Student: The target is an Xcc1710-like domain-containing protein from Betaproteobacteria: MKLHEQRVAHLNTVTGYGPGYIEINGARHAGNLIVVAAAVQSWAVAGFESLQRQDFDPVLSHEPEVVLLGTGLRHRLVHPALTASLARAGVALEAMDTRAACRTYNILVSDGRRVAGALLQEVAGS

The starting nanobody, numbered sequentially along its chain, is: QVQLQESGGGLVQPGGSLRLSCAASGSTDLIIGMGWYRQVPGKERELVATILRSGNTLFADSARGRFTISRGNAKNTVYLQMNNLKPEDTAVYYCWSITIGDFSERTWGQGTQVTVSS

Predicted structure:
Amino acid sequence: MKLHEQRVAHLNTVTGYGPGYIEINGARHAGNLIVVAAAVQSWAVAGFESLQRQDFDPVLSHEPEVVLLGTGLRHRLVHPALTASLARAGVALEAMDTRAACRTYNILVSDGRRVAGALLQEVAGS
Amino acid sequence: QVQLQESGGGLVQPGGSLRLSCAASGSTDLIIGMGWYRQVPGKERELVATILRSGNTLFADSARGRFTISRGNAKNTVYLQMNNLKPEDTAVYYCWSITIGDFSERTWGQGTQVTVSS
């Protein structure tokens, strides 16, 4: 499924997803991802339950206004301490299931916001 | 599906204030963000403000410092408080929402007119 097509503008957008992958600008990516307008990167984290503040350092290096945390197949609640520590760094954290995060990312990036998707990929049997 | 109804528009003098409301109905449990766009006649719609499910807000530069966005207690109503209004704020203001689901596009309200004139 094609979400939208960007003209010559160099914006990364989510153009699809399925089991074990997210498609960015037509290219499939497996594994956890960091997505911003100008870059797609692997996100080296062990999983949702072990997330710590320092896991977001490569995300924050992009200086986002908001980080959309995709928590997998279902929305999972982030520890308040993590949210508070990011807020002290001036960064809003918005957690949702990963497919919702992809949709929200596309909307915000197309609105010209500095948004980062920190996307945990769903594997079968979560 | 979600239905959106705006209200609160009207005529106001420069320097005045208005509060716009957007009431959502239908599948409101699926809403993950709401906000406002505006359209000056003959121009494309432009972003004004966004409020996300957790309460985080984002503003266009033209609205920063003068406008605030909030949710009502039931969380199905979003408010745009507009202060220190200027003639260039004259536009039709559209509420919008995004929902959890497939790759469906944003849902739009029908718009409410704001006119700022001396």
């Amino acid at each position: 499924m094609k979400l939208h097509e960007q003209r010559v503008a160099h914006l990364n957008t989510v153009t699809g997803y399925g089991p074990g992958y997210i498609e960015i600008n037509g290219a499939r990516h497996a594994g956890n991802l960091i997505v911003v307008a100008a870059a797609v990167q692997s996100w080296a984290v062990a999983g949702f339950e072990s997330l710590q503040r320092q896991d977001f350092d490569p995300v924050l290096s992009h200086e986002p206004e908001v980080v959309l945390l995709g928590t997998g197949l279902r929305h999972r609640l982030v520890h308040p301490a993590l949210t508070a520590s990011l807020a002290r760094a001036g960064v809003a954290l918005e957690a949702m299931d990963t497919r919702a995060a992809c949709r929200t990312y596309n909307i915000l990036v197309s609105d010209g916001r500095r948004v980062a998707g920190a996307l945990l990929q769903e594997v079968a049997g979560s | 599906q979600v239905q959106l109804q705006e209200s609160g528009g009207g005529l106001v003098q420069p320097g005045g204030s208005l509060r716009l409301s957007c009431a959502a109905s239908g599948s409101t449990d699926l809403i993950i963000g709401m906000g406002w766009y505006r359209q000056v006649p003959g121009k494309e719609r432009e972003l004004v403000a966004t409020i996300l499910r957790s309460g985080n807000t984002l503003f266009a530069d033209s609205a920063r410092g003068r406008f605030t966005i909030s949710r009502g207690n039931a969380k199905n109503t979003v408010y745009l408080q507009m202060n220190n209004l200027k003639p260039e704020d004259t536009a039709v203001y559209y509420c919008w929402s995004i929902t959890i689901g497939d790759f469906s596009e944003r849902t739009w309200g029908q718009g409410t007119q704001v006119t700022v004139s001396s």

Tutor: Every structure and effect on binding we discuss is computed, not measured.

Student: Take N56H. The nanobody's Asn56, in CDR2, packs against target Ala92 and hydrogen-bonds to target Glu94 and the Leu93 backbone. Would you class this variant as affinity-enhancing, affinity-reducing or neutral?

Tutor: Neutral, by prediction, so the starting design remains our template. His56 keeps the Ala92 contact but loses both hydrogen bonds, and binder Arg53 loses its backbone bond to Glu94. The contacts don't explain why this costs so little.

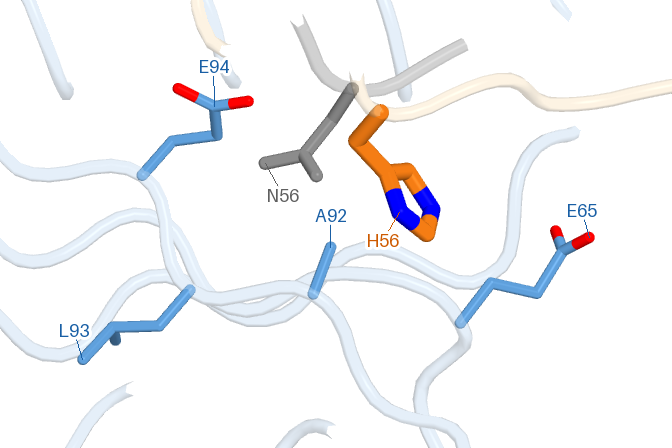
N56H near target Ala92, Leu93 and Glu94, with the old side chain gray, the new one orange and target residues blue. Throughout, dashed lines are the polar contacts of just the one model drawn; the text follows the consensus of the predictions, so the two can differ.

Student: Should I prioritize L52V/S104G? Leu52 in CDR2 rests on target Glu94, while Ser104 in CDR3 grazes target Arg103.

Tutor: No, predicted binding falls sharply, and no reliable pose emerges. Valine may be too short to replace leucine's packing, or glycine may loosen CDR3.

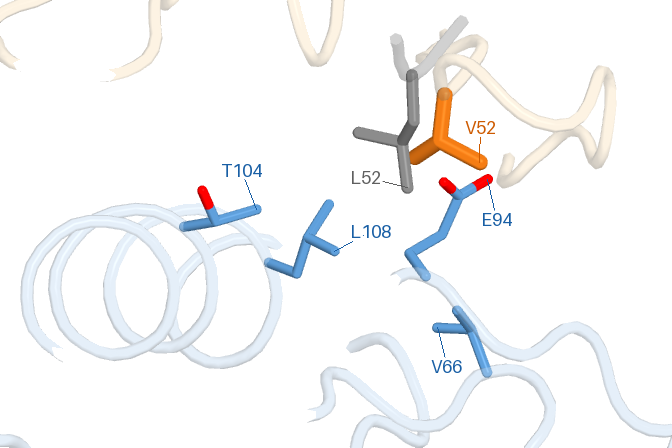
L52V beside target Val66, Glu94 and Leu108.

Student: Does N56W/I100D gain or lose affinity? Asn56 bonds to the target's Leu93–Glu94 strand, and Ile100 in CDR3 brushes target Asp97 and Ala100.

Tutor: It loses predicted affinity, and its placement is uncertain. Tryptophan may be too bulky against that strand, and the new aspartate could repel Asp97.

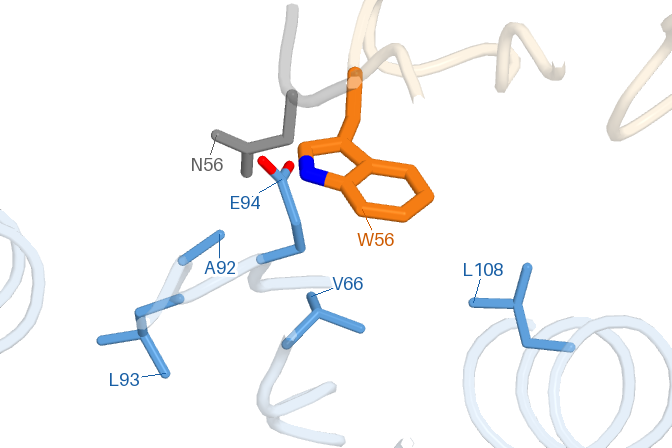
N56W beside target Ala92, Leu93 and Glu94.

Student: How would you classify I32V/I98R/G101I/S104D? Ile32 in CDR1 packs on target Ala100, and Ile98 in CDR3 on target Thr104 and Ile107. Gly101 and Ser104 skim target Arg103.

Tutor: Strongly affinity-reducing in the model, with no dependable pose. Arginine at 98 would put a long, positive side chain against a partly hydrophobic helix face near target Arg103, though any of the swaps could contribute.

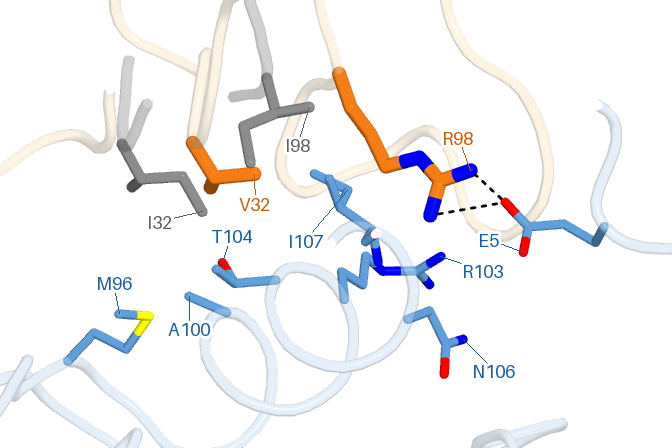
I98R and I32V near target Ala100, Arg103, Thr104 and Ile107.

Student: Is F103N/R106W worth making? In CDR3, Phe103 lightly touches target Met1, Tyr17 and Arg103. Arg106 lies on target Ile107 and forms a salt bridge with target Asp111.

Tutor: Deprioritize it; binding is expected to fall, and the complex can't be modelled with confidence. Tryptophan cannot form that salt bridge, and asparagine gives up a hydrophobic ring. Either might matter.

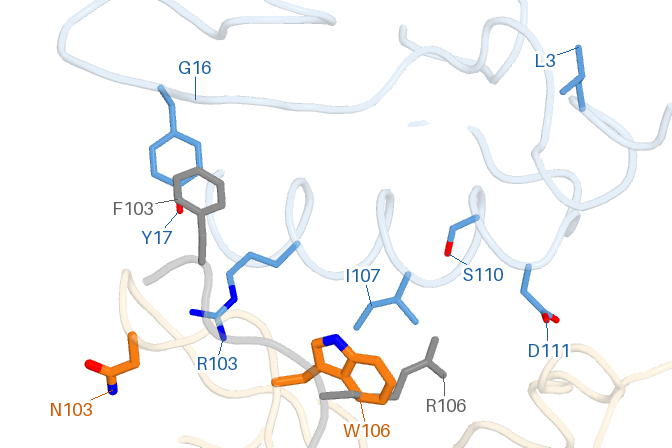
R106W and F103N near target Tyr17, Arg103, Ile107 and Asp111.

Student: Does affinity rise or fall with S54W/I98G? Ser54 in CDR2 bonds to target Glu94 through both backbone and side chain, and Ile98 covers target Thr104 and Ile107.

Tutor: Predicted affinity falls steeply, leaving no trustworthy pose. Tryptophan could crowd the CDR2 turn, while glycine removes the side chain that lay against the target helix.

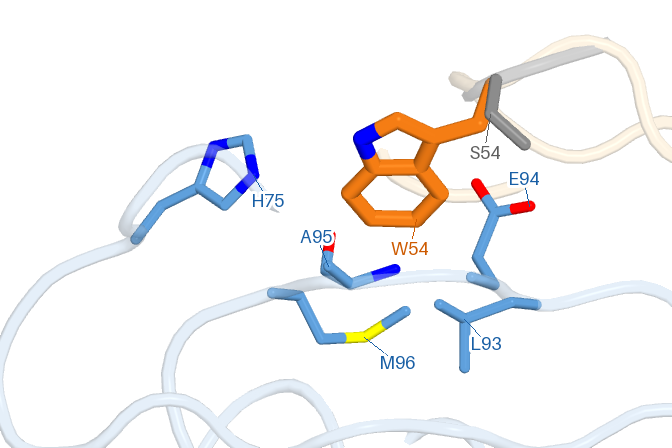
S54W near target Leu93, Glu94 and Ala95, with the variant laid onto the earlier design's pose.

Student: Classify I32L for me. Ile32 sits against target Ala100.

Tutor: It is predicted to be affinity-enhancing and becomes the template. Leu32 still packs on Ala100, but the pose shifts and binder Leu58 picks up target Arg113. Leucine branches farther from the backbone than isoleucine, which may let the nanobody seat better.

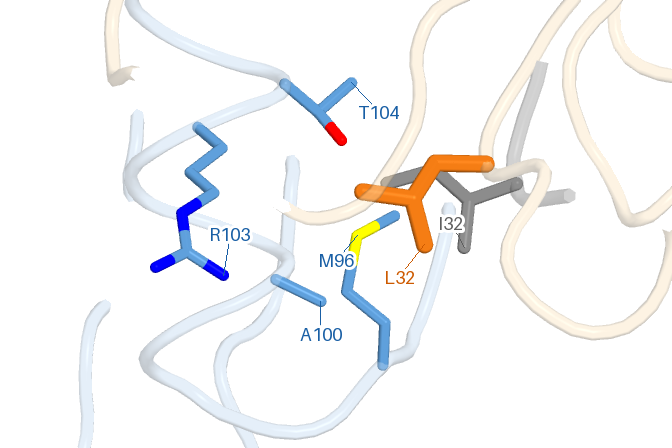
I32L beside target Met96, Ala100 and Arg103.

Student: Should I prioritize S54G/G101E/F103L/R106K? In this template, Ser54 bonds to target Glu94, Gly101's backbone bonds to target Arg103, and Phe103 lies across target Val14 through Tyr17. Arg106 pairs with target Asp111.

Tutor: No, computed binding drops. Lys106 preserves the salt bridge and Gly54 the backbone bond, but Leu103 and Glu101 make only glancing contact. Binder Ile100 gains a backbone bond to target Arg103, while Arg53 loses its bond to Glu94. No single swap can be blamed.

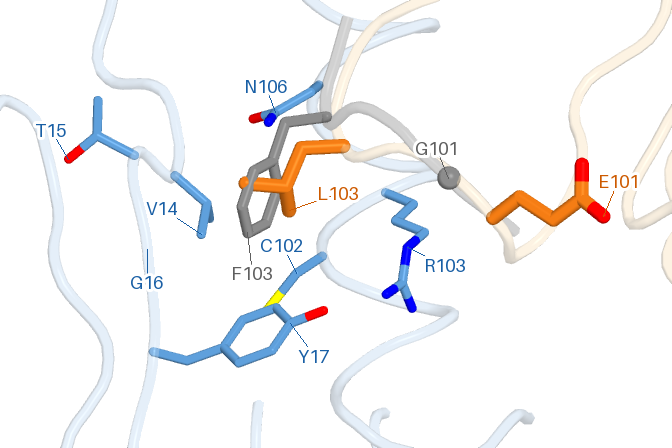
F103L and G101E near target Val14, Thr15, Tyr17 and Arg103.

Student: Tell me whether L52I/L58I/F103W/E105N gains or loses affinity. In CDR2, Leu52 packs on target Glu94, and Leu58 on target Glu65, Leu108 and Arg113. Phe103 covers target Val14 through Tyr17, and Glu105 grazes target Ile107.

Tutor: The predicted loss is large, with no settled pose. Isoleucine, like valine earlier at 52, branches close to the backbone and may fit CDR2 poorly. The bigger ring at 103 is another suspect.

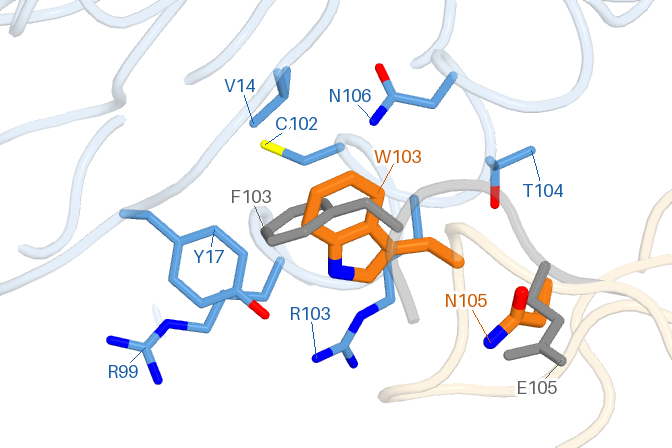
F103W and E105N near target Tyr17, Arg103 and Asn106, with the variant laid onto the earlier design's pose.

Student: Which class does I100E fall into? Ile100 only brushes target Arg103.

Tutor: Neutral in the predictions, so the template stays. Glu100 sits near the like-charged target Asp97, and binder Leu58 loses its Arg113 contact. Position 100 may be exposed enough for water to soften the repulsion.

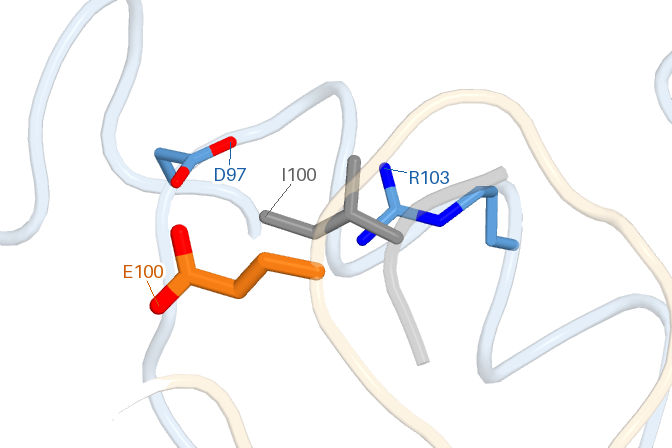
I100E near target Asp97 and Arg103.

Student: Would you put N56T/S104V high on the list? Asn56 contacts target Ala92, Leu93 and Glu94, while Ser104 skims target Ile107.

Tutor: No, modelled binding is much weaker. Thr56 keeps only the Ala92 contact, Val104 packs on target Ala100 and Arg103, and the pose shifts. The nanobody gains contacts with target Ala95 and Met96, but Leu32 leaves target Ala100 and Leu58 leaves target Leu108. Histidine shed the same hydrogen bonds at 56 without a predicted penalty, so the displacement may be the larger problem.

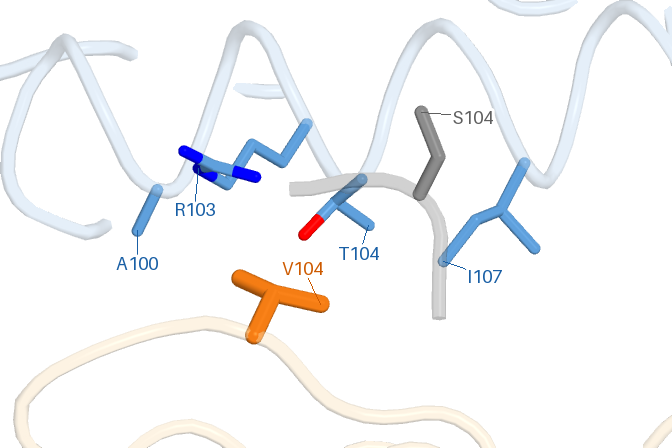
S104V near target Ala100, Arg103 and Ile107, with the old binder laid onto the new pose.

Student: Does I98H/I100E/F103L/S104T gain or lose affinity? Ile98 now packs on target Ile107, and Phe103 on target Val14 through Tyr17. Ile100 grazes target Arg103, and Ser104 grazes Ile107.

Tutor: It gains predicted affinity, and all these swaps enter the template. His98 packs on target Arg103, Thr104 and Ile107 and hydrogen-bonds to that threonine. Leu103 rests on target Thr15 and Tyr17 and makes a backbone bond to target Asn106, which the binder's Thr104 also touches. Binder Trp96 reaches Ile107, while Glu100 lies near target Asp97. Histidine's mix of flat ring and polar nitrogens plausibly suits this partly polar helix, but its contribution isn't isolated.

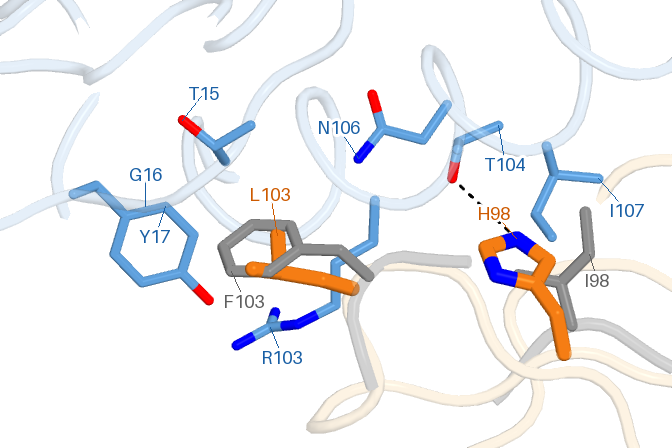
F103L and I98H near target Tyr17, Arg103, Thr104, Asn106 and Ile107.

Student: How do you classify L32I/L58K/H98T/G101E? Leu32 touches target Ala100, and Leu58 target Glu65, Leu108 and Arg113. His98 sits on the target helix around Thr104, and Gly101 skims target Arg103.

Tutor: Strongly affinity-reducing by prediction, without a credible pose. It undoes the helpful swap at 32, removes the ring at 98 and puts a positive lysine near Leu108 and Arg113, so several causes are plausible.

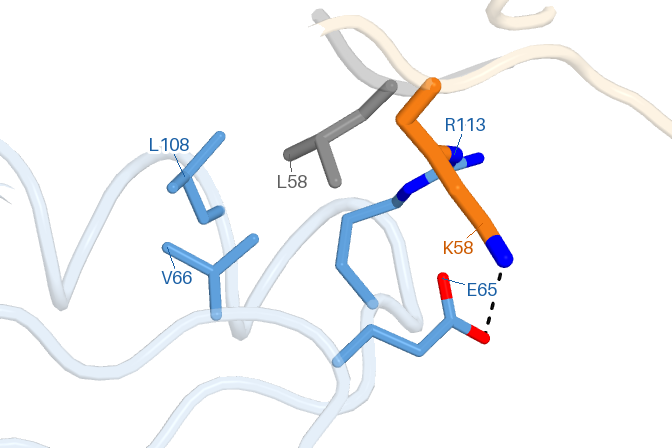
L58K among target Glu65, Val66, Leu108 and Arg113.

Student: Should I prioritize L103F? Leu103 packs on target Thr15 and Tyr17, and its backbone bonds to target Asn106.

Tutor: There's no particular reason to; predicted binding is about the same, and the template keeps leucine. Phe103 packs on target Gly16, Tyr17 and Arg103, and binder Glu100 gains a backbone bond to that arginine. Either hydrophobic side chain seems to serve, so F103L probably didn't drive the earlier gain.

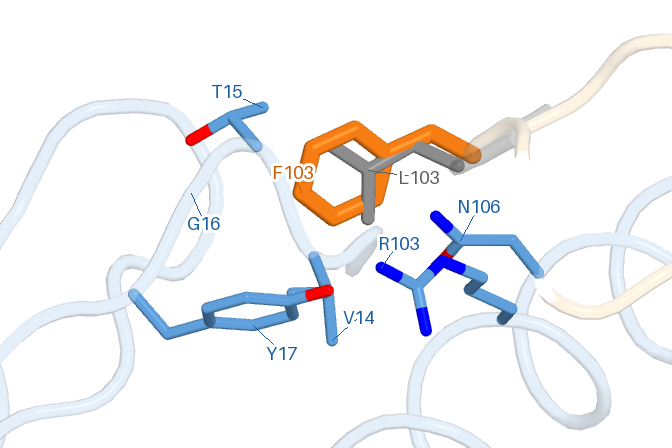
L103F near target Thr15, Gly16, Tyr17 and Arg103.

Student: Is affinity gained or lost with T50Y/N56G/F59Y/H98D? In CDR2, Thr50 brushes target Leu108 and Asp111, Asn56 bonds to target Leu93 and Glu94, and Phe59's backbone bonds to target Arg113. His98 lies on target Arg103, Thr104 and Ile107.

Tutor: Much is lost in the prediction, and no clear binding position emerges. Aspartate would place a charge against Ile107 with little packing in return, and tyrosine may overfill the space at 50. The effects can't be separated.

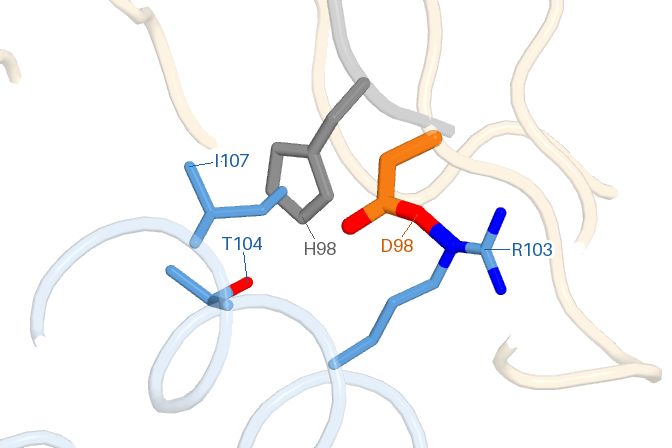
H98D beside target Arg103, Thr104 and Ile107.

Student: Classify L103E/R106G. Leu103 contacts target Thr15, Tyr17 and Asn106, while Arg106 holds target Ile107 and Asp111.

Tutor: The model makes it strongly affinity-reducing. Glu103 gains a hydrogen bond to Tyr17 and a salt bridge with target Arg103, but Gly106 has no steady contact. The pose shifts, pulling binder Leu32 off target Ala100 and Arg53 off target Glu94. The new polar contacts apparently can't replace the lost packing and the Asp111 bridge.

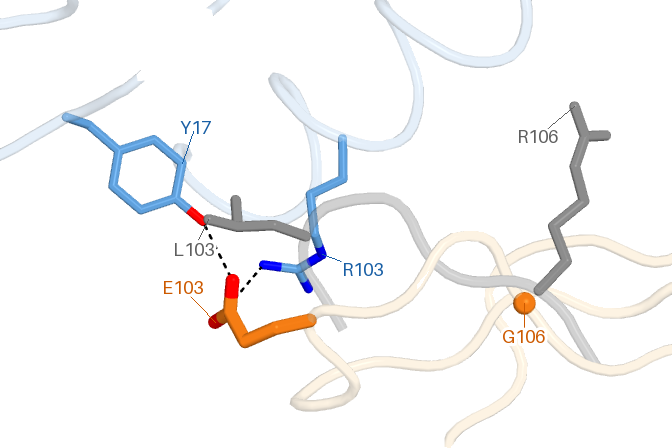
L103E and R106G, with target Tyr17 and Arg103 drawn and the old binder laid onto the new pose.

Student: Does S54G/G101E deserve priority? Ser54 bonds to target Glu94 through backbone and side chain, and Gly101 grazes target Arg103.

Tutor: Yes, predicted binding rises, making this the template. Gly54 keeps the backbone bond, though binder Arg53 loses its own, and Glu101 still only grazes Arg103. The added contacts lie nearby: binder Leu52 reaches target Leu108, and the backbones of Glu100 and Asp102 bond to Arg103. The loops may be settling into better shapes. Both swaps appeared in an earlier variant that fared worse, so their surroundings seem to matter.

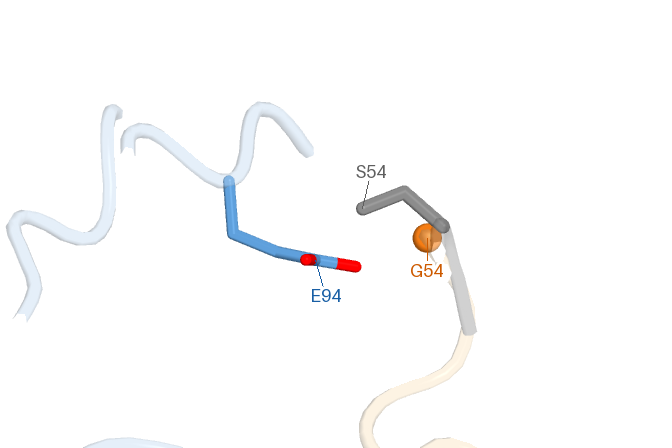
S54G beside target Glu94.

Student: Does G33A/D102T gain or lose affinity? Gly33 in CDR1 has no steady target contact, and Asp102's backbone bonds to target Arg103.

Tutor: It gains predicted affinity, and both swaps are kept. Ala33 makes no steady contact either, Thr102 retains the backbone bond, and binder Arg53 regains its bond to target Glu94. The contacts explain little here; alanine might stiffen the loop, or threonine might ease repulsion within an acidic CDR3.

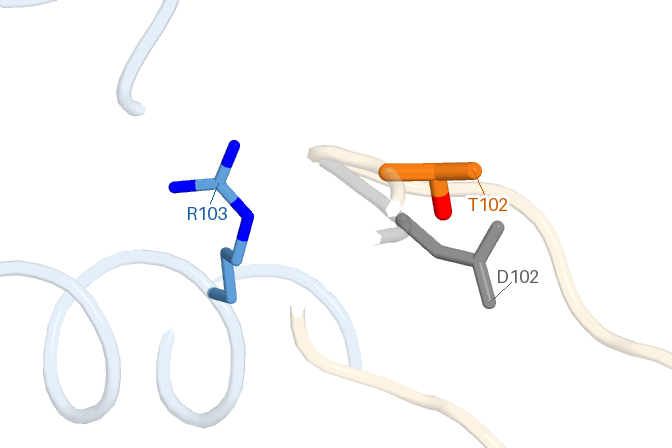
D102T beside target Arg103.

Student: Which design is best overall?

Tutor: That one, carrying I32L/G33A/S54G/I98H/I100E/G101E/D102T/F103L/S104T. It has a confidently modelled interface and is predicted to bind far better than the starting design: QVQLQESGGGLVQPGGSLRLSCAASGSTDLILAMGWYRQVPGKERELVATILRGGNTLFADSARGRFTISRGNAKNTVYLQMNNLKPEDTAVYYCWSHTEETLTERTWGQGTQVTVSS

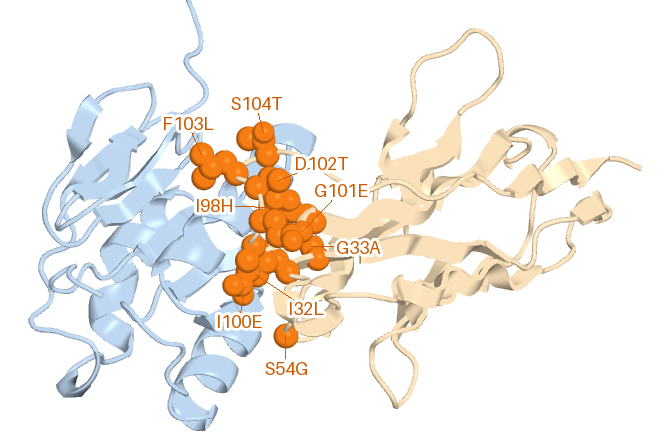
The whole final complex, with the target pale blue, the binder pale orange and side chains that differ from the start as orange spheres.

Student: So what does this target want from a binder?

Tutor: Along the target helix from Ala100 to Asp111, the predictions favor leucine at binder position 32 against Ala100, histidine at 98 against Arg103 and Ile107, and CDR3 backbone bonds to Arg103 and Asn106. Target Asp111 pairs with a positive side chain at 106, arginine in the best design, and with the hydroxyl of framework Tyr37. Position 103 suits leucine or phenylalanine beside the target's Thr15–Tyr17 strand.

In CDR2, they favor leucines at 52 and 58 around target Leu108, backbone bonds to target Glu94 and Arg113, a small residue at 54, and asparagine or histidine at 56.

They disfavor tryptophan at 54 or 56, branching near the backbone at 52, a charged or absent side chain at 98, and losing the positive charge at 106. Those warnings come from combined swaps, so each is tentative. Above all, new contacts appear to be a poor trade when they dislodge the packing on target Ala100.